# Mutating a minibinder against an Acinetobacter DUF1436 protein

The binder covered a surface of mixed strand and helix on a DUF1436 domain-containing protein from Acinetobacter, whose sequence here may represent a single domain. All structures and binding outcomes described below came from computation, and none from experiment.

Target sequence: MNKEAMLVFGDNFIKLITYINAGLSIVDKNYDAIILDIDCINEELGRAVKEAIMRSTVIEDAGERSKICQESMLNQDAIKNKMNEADIEIRKKYGYKNKKKYEQDLMYIFLKLNKNEYTFSPSHTDKNGSTSLDKDIILSLSVSDEEIGLEIRKAMNLCTSIYK

Starting binder, 68 residues: GIEFFFPPQNRKSLLRSIKKMVDEISNEDPKEEFEERVKELEDSDDDITIEEVVELAIEVLDVIDKDQ

This is the structural model for those sequences.
Amino acid sequence: MNKEAMLVFGDNFIKLITYINAGLSIVDKNYDAIILDIDCINEELGRAVKEAIMRSTVIEDAGERSKICQESMLNQDAIKNKMNEADIEIRKKYGYKNKKKYEQDLMYIFLKLNKNEYTFSPSHTDKNGSTSLDKDIILSLSVSDEEIGLEIRKAMNLCTSIYK
Amino acid sequence: GIEFFFPPQNRKSLLRSIKKMVDEISNEDPKEEFEERVKELEDSDDDITIEEVVELAIEVLDVIDKDQ
Repeated sequence: MNKEAMLVFGDNFIKLITYINAGLSIVDKNYDAIILDIDCINEELGRAVKEAIMRSTVIEDAGERSKICQESMLNQDAIKNKMNEADIEIRKKYGYKNKKKYEQDLMYIFLKLNKNEYTFSPSHTDKNGSTSLDKDIILSLSVSDEEIGLEIRKAMNLCTSIYK
Repeated sequence: GIEFFFPPQNRKSLLRSIKKMVDEISNEDPKEEFEERVKELEDSDDDITIEEVVELAIEVLDVIDKDQ
């Protein structure tokens, strides 16, 4: 099973979210999102991406997986509040006055790590959510932070959205 | 909307993932039942919520875990 994270980006910012993988991907409310300027250097971007992915927890125990998924559904307000805090910070720093315009600016890259490789999956976004474009970028675990950042930039360029 | 539990996947992408999970089931009886439920959801985009799809995913995961 994979460690999982998400890279969310708009015109001026990058936001990195870490998941718990319990068979389903659940936002890990114990970690703050990592927020970067869109024009940060590739080494900084790669370092942040690696951090967001590596701190992901994988739960393989059958009883524990089901329990965590059910508890997360019951506690969804806490997860919403954590994500709202990041969104408020971003909107203030980057000047998004309109919440809907902010939400429409967002594009997404799925981030995964198994024991052998990173996988970065660029997406298409529409009114119903985001779907992988099946244009995955696959990297060895041995790659540098700068190389991760470069490949993330390539994945960002592949993303599409009906709002762009 | 913020998709705060799960990746911001559309319902069709999530159903595709559930379909792959159902393929892992060894016991044909629950497997066939889930295959029919997935097909019904694939055919009816208008009346399902993301919460209903997630609840189905949890049921499938539970069966997979018990088959291990």

The binder's N-terminal loop ran across the target's strands, making backbone hydrogen bonds from Phe5 to target Ile26 and Val27 and from Pro8 and Asn10 to target Ser130. Its third helix lay against target Leu24 and the helix bearing Arg65 and Cys69. Each mutant was built from and compared with the best design so far, called the reference.

## Val54Met/Asp65Phe

Predicted binding was essentially unchanged, so the starting design remained the reference. Met54 rested against target Leu24 and Met73, which valine had only grazed. Phe65 traded a salt bridge with target Arg65 for packing against that residue and Gly23. The binder shifted, and its Phe5 lost the backbone bond to target Val27, so gains and losses may have cancelled.

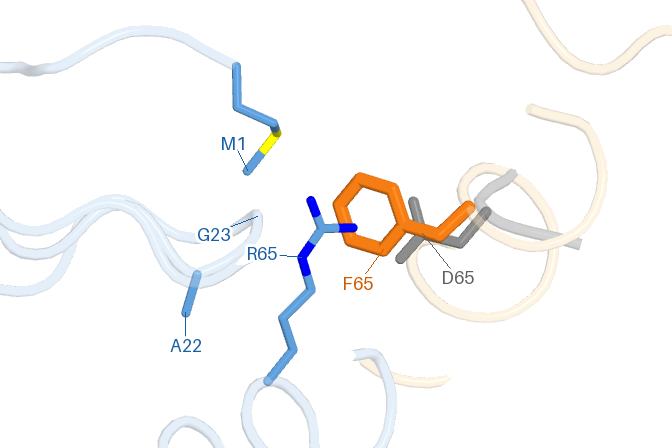
Asp65Phe near target Gly23 and Arg65, with the old binder overlaid on the new pose (old side chain gray, new orange, target residues blue). The close-ups each come from a single predicted structure, whose polar contacts are dashed; the text follows the consensus of the predictions, so the two can differ.

## Phe4Glu/Lys19Asp/Asp47Glu/Leu61Val

This mutant was a far better predicted binder and became the reference. In the loop, Phe4 had touched target Gln76 and Lys80; Glu4 reached Lys80 and Met83 and hydrogen-bonded to Asn84. In the third helix, Val61 exchanged target Gly23 for Ala62 and Ser66 while keeping Arg65, which gained a salt bridge from binder Glu24. Binder positions 19 and 47 made no lasting contact before or after. The new polar interactions may have helped, but no single mutation could be credited.

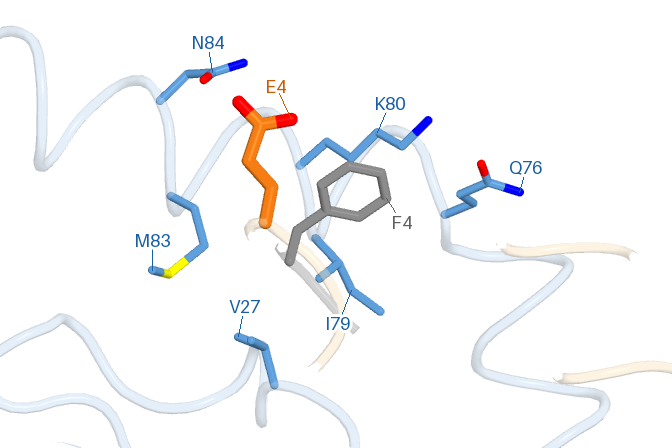
Phe4Glu beside target Gln76, Lys80, Met83 and Asn84.

## Ile58Tyr/Asp65Tyr

The pair gave a much poorer predicted binder, with no reliable placement on the target. In the reference, Ile58 sat against target Cys69 and Gln70, and Asp65 against Ala62. Two bulky rings may have been more than the space between the helices could hold.

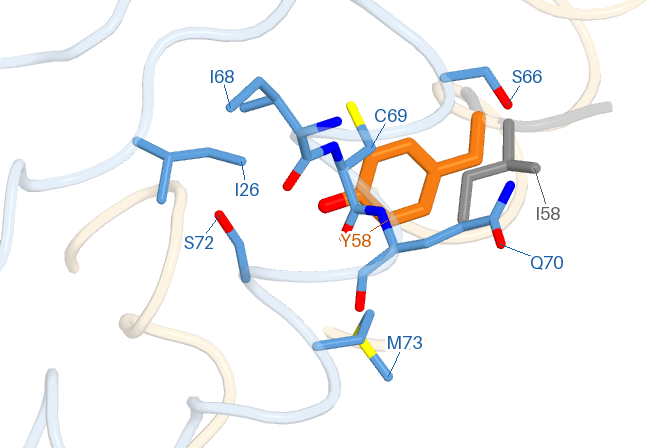
Ile58Tyr overlaid on the reference pose, near target Ser66, Cys69 and Gln70.

## Pro7Val/Val53Ile/Ala57Asp/Ile58Leu

A far poorer predicted binder resulted, and its position was uncertain. Pro7 had lain against target Tyr19 and Ser25, Val53 against Leu24, and Ile58 against Cys69 and Gln70. Ala57 had just brushed target Leu24, so aspartate could have brought a charge beside a hydrophobic side chain. Removing the proline may also have loosened the loop.

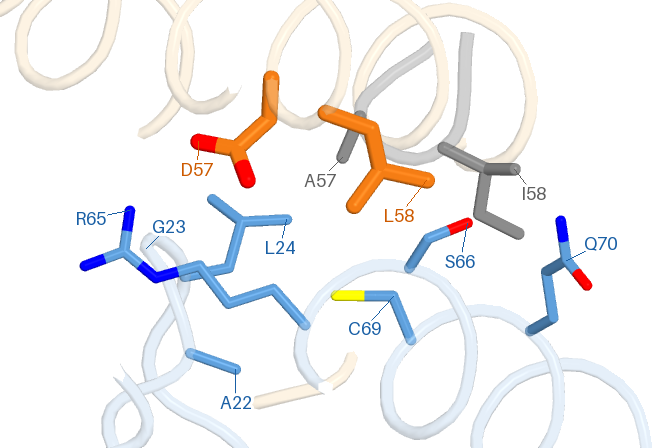
Ile58Leu and Ala57Asp near target Leu24, Cys69 and Gln70.

## Pro8Leu/Ser17Phe/Ile58Glu/Asp62Asn

This combination was a much poorer predicted binder and adopted a different pose. Leu8 touched target Thr131, giving up proline's contacts with Met6 and Tyr108 and its backbone bond to Ser130. Phe17, in the first helix, extended beyond target Leu24 to Cys69, Gln70 and Met73, while Glu58 moved to Gln76. Asn62 lacked aspartate's hydrogen bond to target Ser66. The new ring may have competed with the third helix for the same surface.

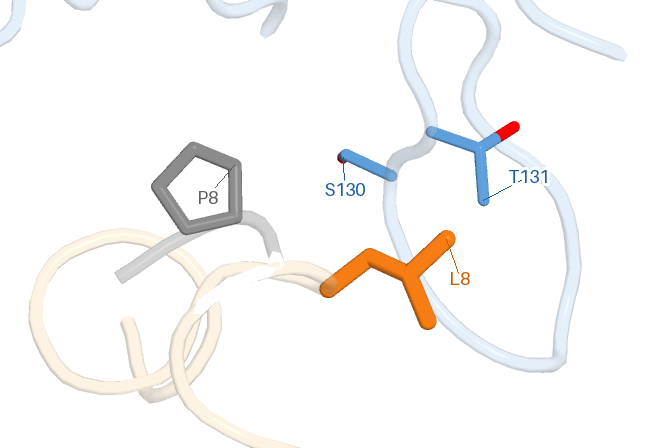
Pro8Leu near target Ser130 and Thr131, with the old binder overlaid on the new pose.

## Glu4Tyr/Gln9Pro/Asn10Phe/Glu47Lys

These mutations made a far poorer predicted binder that could not be placed with confidence. Glu4 had bonded to target Asn84, Gln9 had touched Phe110 and Asn10 had touched Thr131, whereas Glu47 had no stable contact. A third consecutive proline, followed by a large ring, may have distorted the loop.

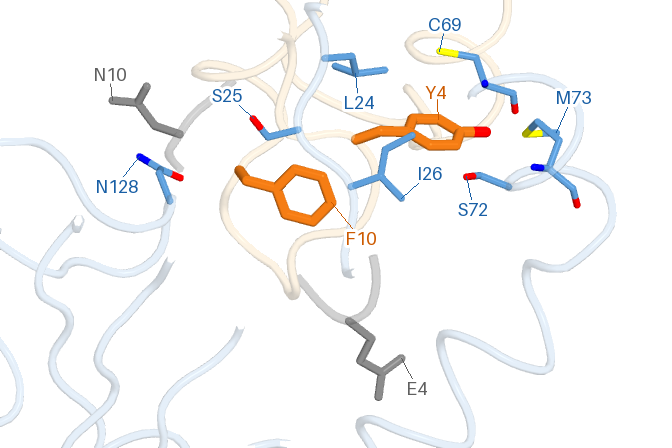
Glu4Tyr and Asn10Phe overlaid on the reference pose, with target Leu24, Ile26, Met73 and Asn128.

## Ile50Ala/Asp62Ala

The double alanine mutant was a much poorer predicted binder. Both third-helix positions lost their hold: Ile50 had leaned on target Gln76, and Asp62 had hydrogen-bonded to Ser66. A methyl group offers little reach and cannot make that bond. Binder Glu4 also left target Lys80 and Met83, and binder Lys20 approached the similarly charged target Lys112.

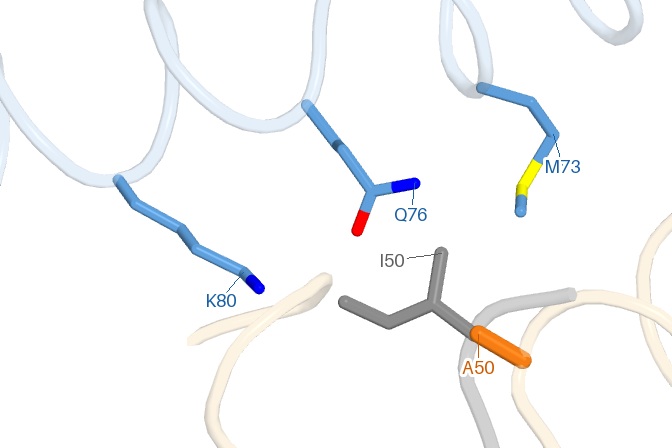
Ile50Ala beside target Met73, Gln76 and Lys80.

## Phe5Tyr/Phe6Tyr/Val54Ala/Asp65Tyr

Here too the predicted binder was far poorer, without a dependable pose. Phe5 had nestled among target Ile26, Ser72, Gln76 and Ile79, and Phe6 against Leu24 and Ile26. Added hydroxyls may have been costly in these largely nonpolar surroundings. Ala54 also shortened a side chain that had met target Cys69 and Met73, and Tyr65 enlarged one beside Ala62.

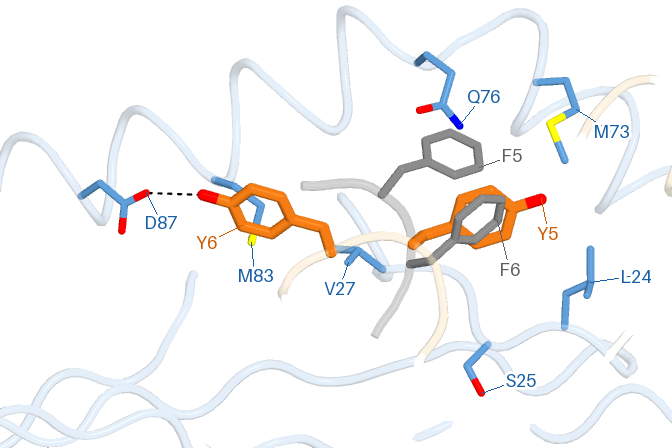
Phe5Tyr and Phe6Tyr near target Leu24, Val27, Met73 and Gln76.

## Phe5His/Pro7Ser/Ile50Val/Val53Ala

Four smaller side chains yielded a much poorer predicted binder. His5 kept the backbone bond to target Val27 and contact with Gln76 and Ile79, but lost Ile26 and Ser72. Ser7 stayed against target Tyr19 and added a backbone bond to Ser25. Val50 and Ala53 no longer reached target Gln76 and Leu24, respectively. Backbone pairing apparently could not compensate for thinner packing.

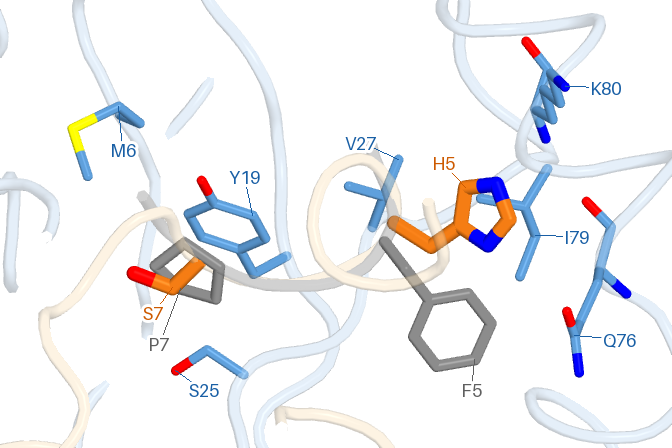
Phe5His and Pro7Ser near target Tyr19, Ser25, Val27 and Ile79.

## Ile58Val/Asp65Asn

Although chemically conservative, this mutant was a far poorer predicted binder. Val58, one carbon smaller, retained target Gln70 but lost Cys69, while Asn65 touched Ala62 as aspartate had. Binder Asn10, Ile50 and Ile64 lost contact with target Thr131, Gln76 and Ala62, respectively. A closely fitted Ile58 may therefore have helped seat the whole helix, though its effect was not isolated.

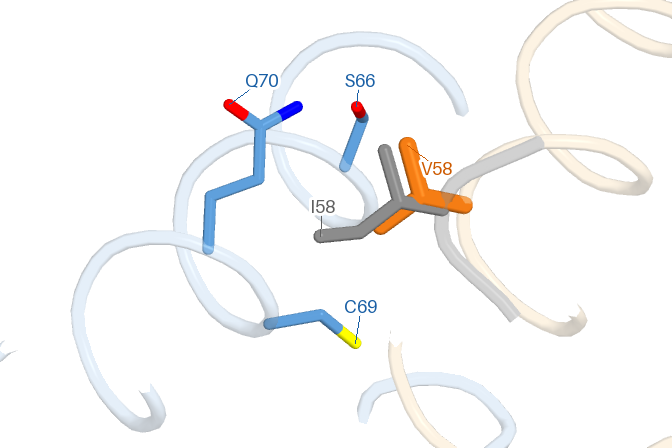
Ile58Val beside target Ser66, Cys69 and Gln70.

## Pro8Val/Leu14Asn/Ser17Val/Asp65Ala

The outcome was a much poorer predicted binder with no well-defined position. Pro8 had engaged target Met6, Tyr108 and Ser130, and its rigid ring may have shaped the loop for those contacts. Ser17 and, marginally, Leu14 had touched target Leu24, while Asp65 had met Ala62. Polar Asn14 might also have unsettled the binder's own core.

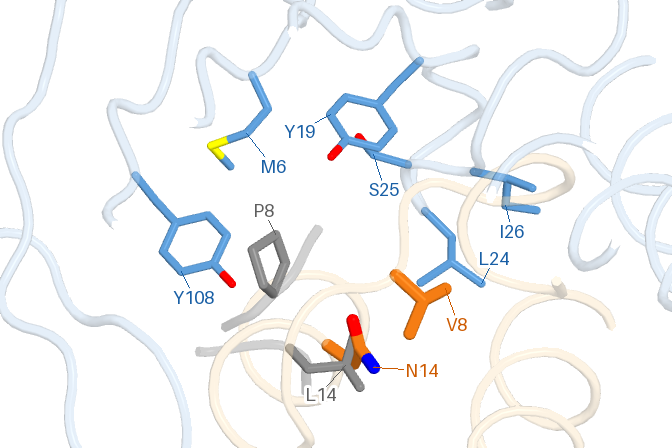
Pro8Val and Leu14Asn overlaid on the reference pose, near target Met6, Leu24 and Tyr108.

## Glu4Asp/Phe6Trp/Ser13Asn/Asp62Gln

This set produced a far poorer predicted binder. The shorter Asp4 kept target Lys80 but lost Met83 and Asn84, and Trp6 kept Ile26 but lost Leu24. Asn13 bonded to the backbone of target Ser130, where serine had merely skimmed Thr131, but Gln62 lacked the bond to Ser66. Binder Phe5 also lost its backbone bond to target Val27, perhaps displaced by the neighbouring indole.

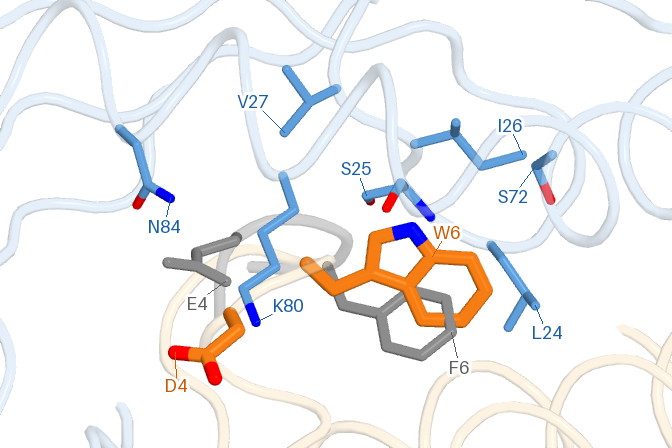
Phe6Trp and Glu4Asp near target Leu24, Ile26, Lys80 and Asn84.

## Gln9Tyr/Val54Thr

Relative to the reference, this was a much poorer predicted binder. Tyr9 left target Phe110 for Tyr19 and Ser25, hydrogen-bonding to the latter, while binder Phe5 lost target Ile26 and the bond to Val27. The new loop contacts seemed to come at the expense of established ones. Thr54 still met target Cys69 and Met73, but presented a hydroxyl to that nonpolar pair.

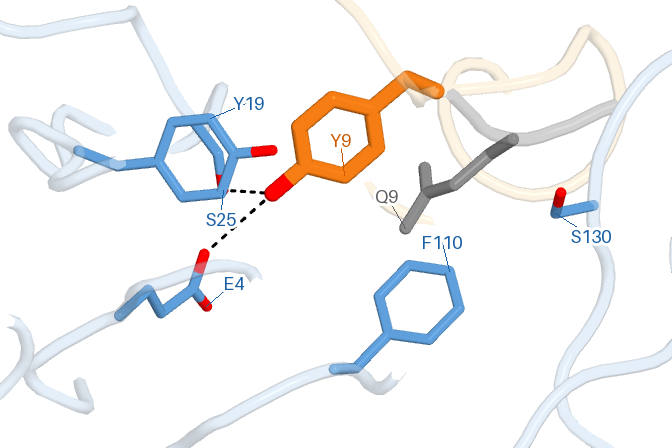
Gln9Tyr among target Tyr19, Ser25 and Phe110.

## Gln9Ile/Ile50Ser

Again the mutant was a far poorer predicted binder. Ile9 preserved glutamine's contact with target Phe110, although neighbouring Asn10 lost target Thr131. Ser50 failed to reach target Gln76, and binder Glu51 lost its hydrogen bond to the same residue. Together with the alanine and valine mutants, this suggested that position 50 needed isoleucine's length.

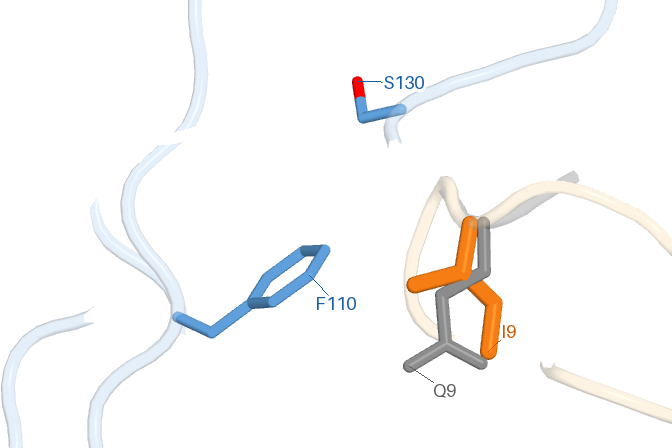
Gln9Ile near target Phe110 and Ser130.

## Phe5Gln/Pro8Met/Asp62Leu/Asp65Tyr

No trustworthy pose emerged for this mutant, a much poorer predicted binder. It removed the Phe5 ring from between target Ile26 and Ile79, the Pro8 ring from Met6 and Tyr108, and the Asp62 carboxylate from Ser66, while adding bulk near target Ala62. Any of these changes could have contributed.

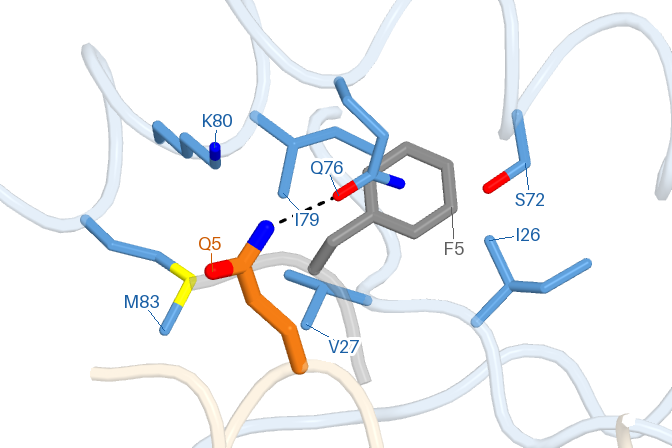
Phe5Gln among target Ile26, Ser72, Gln76 and Ile79.

## Glu4Phe/Val61Phe

This mutant was a better predicted binder and became the reference. The restored Phe4 gave up the hydrogen bond to target Asn84 but added Gln76 and Ile79 to its contacts with Lys80 and Met83. Phe61 kept target Arg65 and Ser66 and exchanged Ala62 for Cys69. Broader aromatic packing apparently outweighed both the loss of binder Glu24's salt bridge to target Arg65 and the approach of binder Asp65 to the negatively charged target Asp61. The two rings' contributions could not be separated.

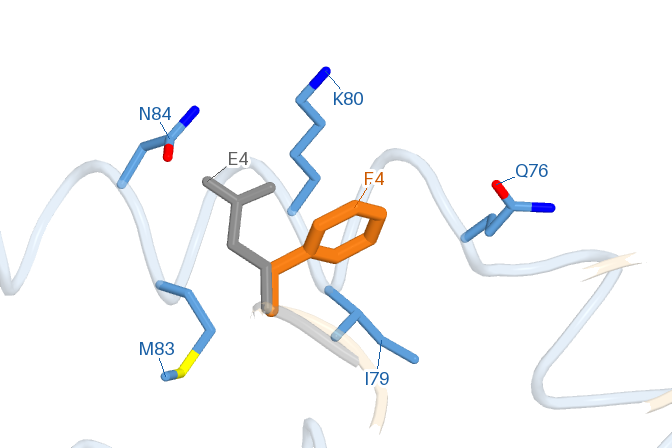
Glu4Phe beside target Gln76, Ile79, Lys80 and Met83.

## The resulting design

The best design was this last mutant, a far better predicted binder than the start, with a confidently modelled interface. Its net mutations were Lys19Asp/Asp47Glu/Leu61Phe.

Final sequence: GIEFFFPPQNRKSLLRSIDKMVDEISNEDPKEEFEERVKELEDSDDEITIEEVVELAIEVFDVIDKDQ

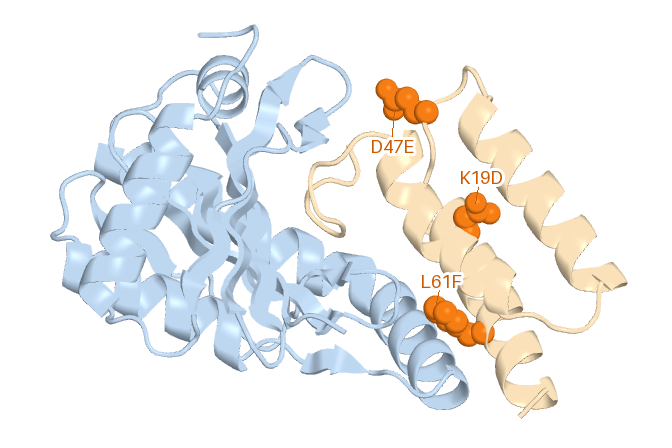
The final complex, with the target pale blue, the binder pale orange and side chains that differ from the start as orange spheres.

## What the target wanted from a binder

The predictions favored a loop and a helix acting together, although combined mutations left each position's role an inference. In the binder's loop, Phe4 covered target Ile79, Lys80 and Met83, with glutamate a workable alternative. Phe5 and Phe6 supplied nonpolar rings around target Ile26 and Leu24. Pro7 met target Tyr19, Pro8 met Met6 and Tyr108, and backbone bonds tied the loop to target Val27 and Ser130.

In the binder's third helix, the predictions favored branched hydrophobic side chains: Ile50 at target Gln76, Val53 at Leu24, and Val54 and Ile58 around Cys69. Binder position 61 accommodated a phenyl ring along target Arg65, and Asp62 provided a hydrogen bond to target Ser66.

The changes to avoid, as modelled, were shortening those helix side chains, replacing the loop prolines, and putting polar or larger residues at binder positions 5, 6 and 58. New contacts brought no predicted benefit when the loop lost its pairing with target Val27.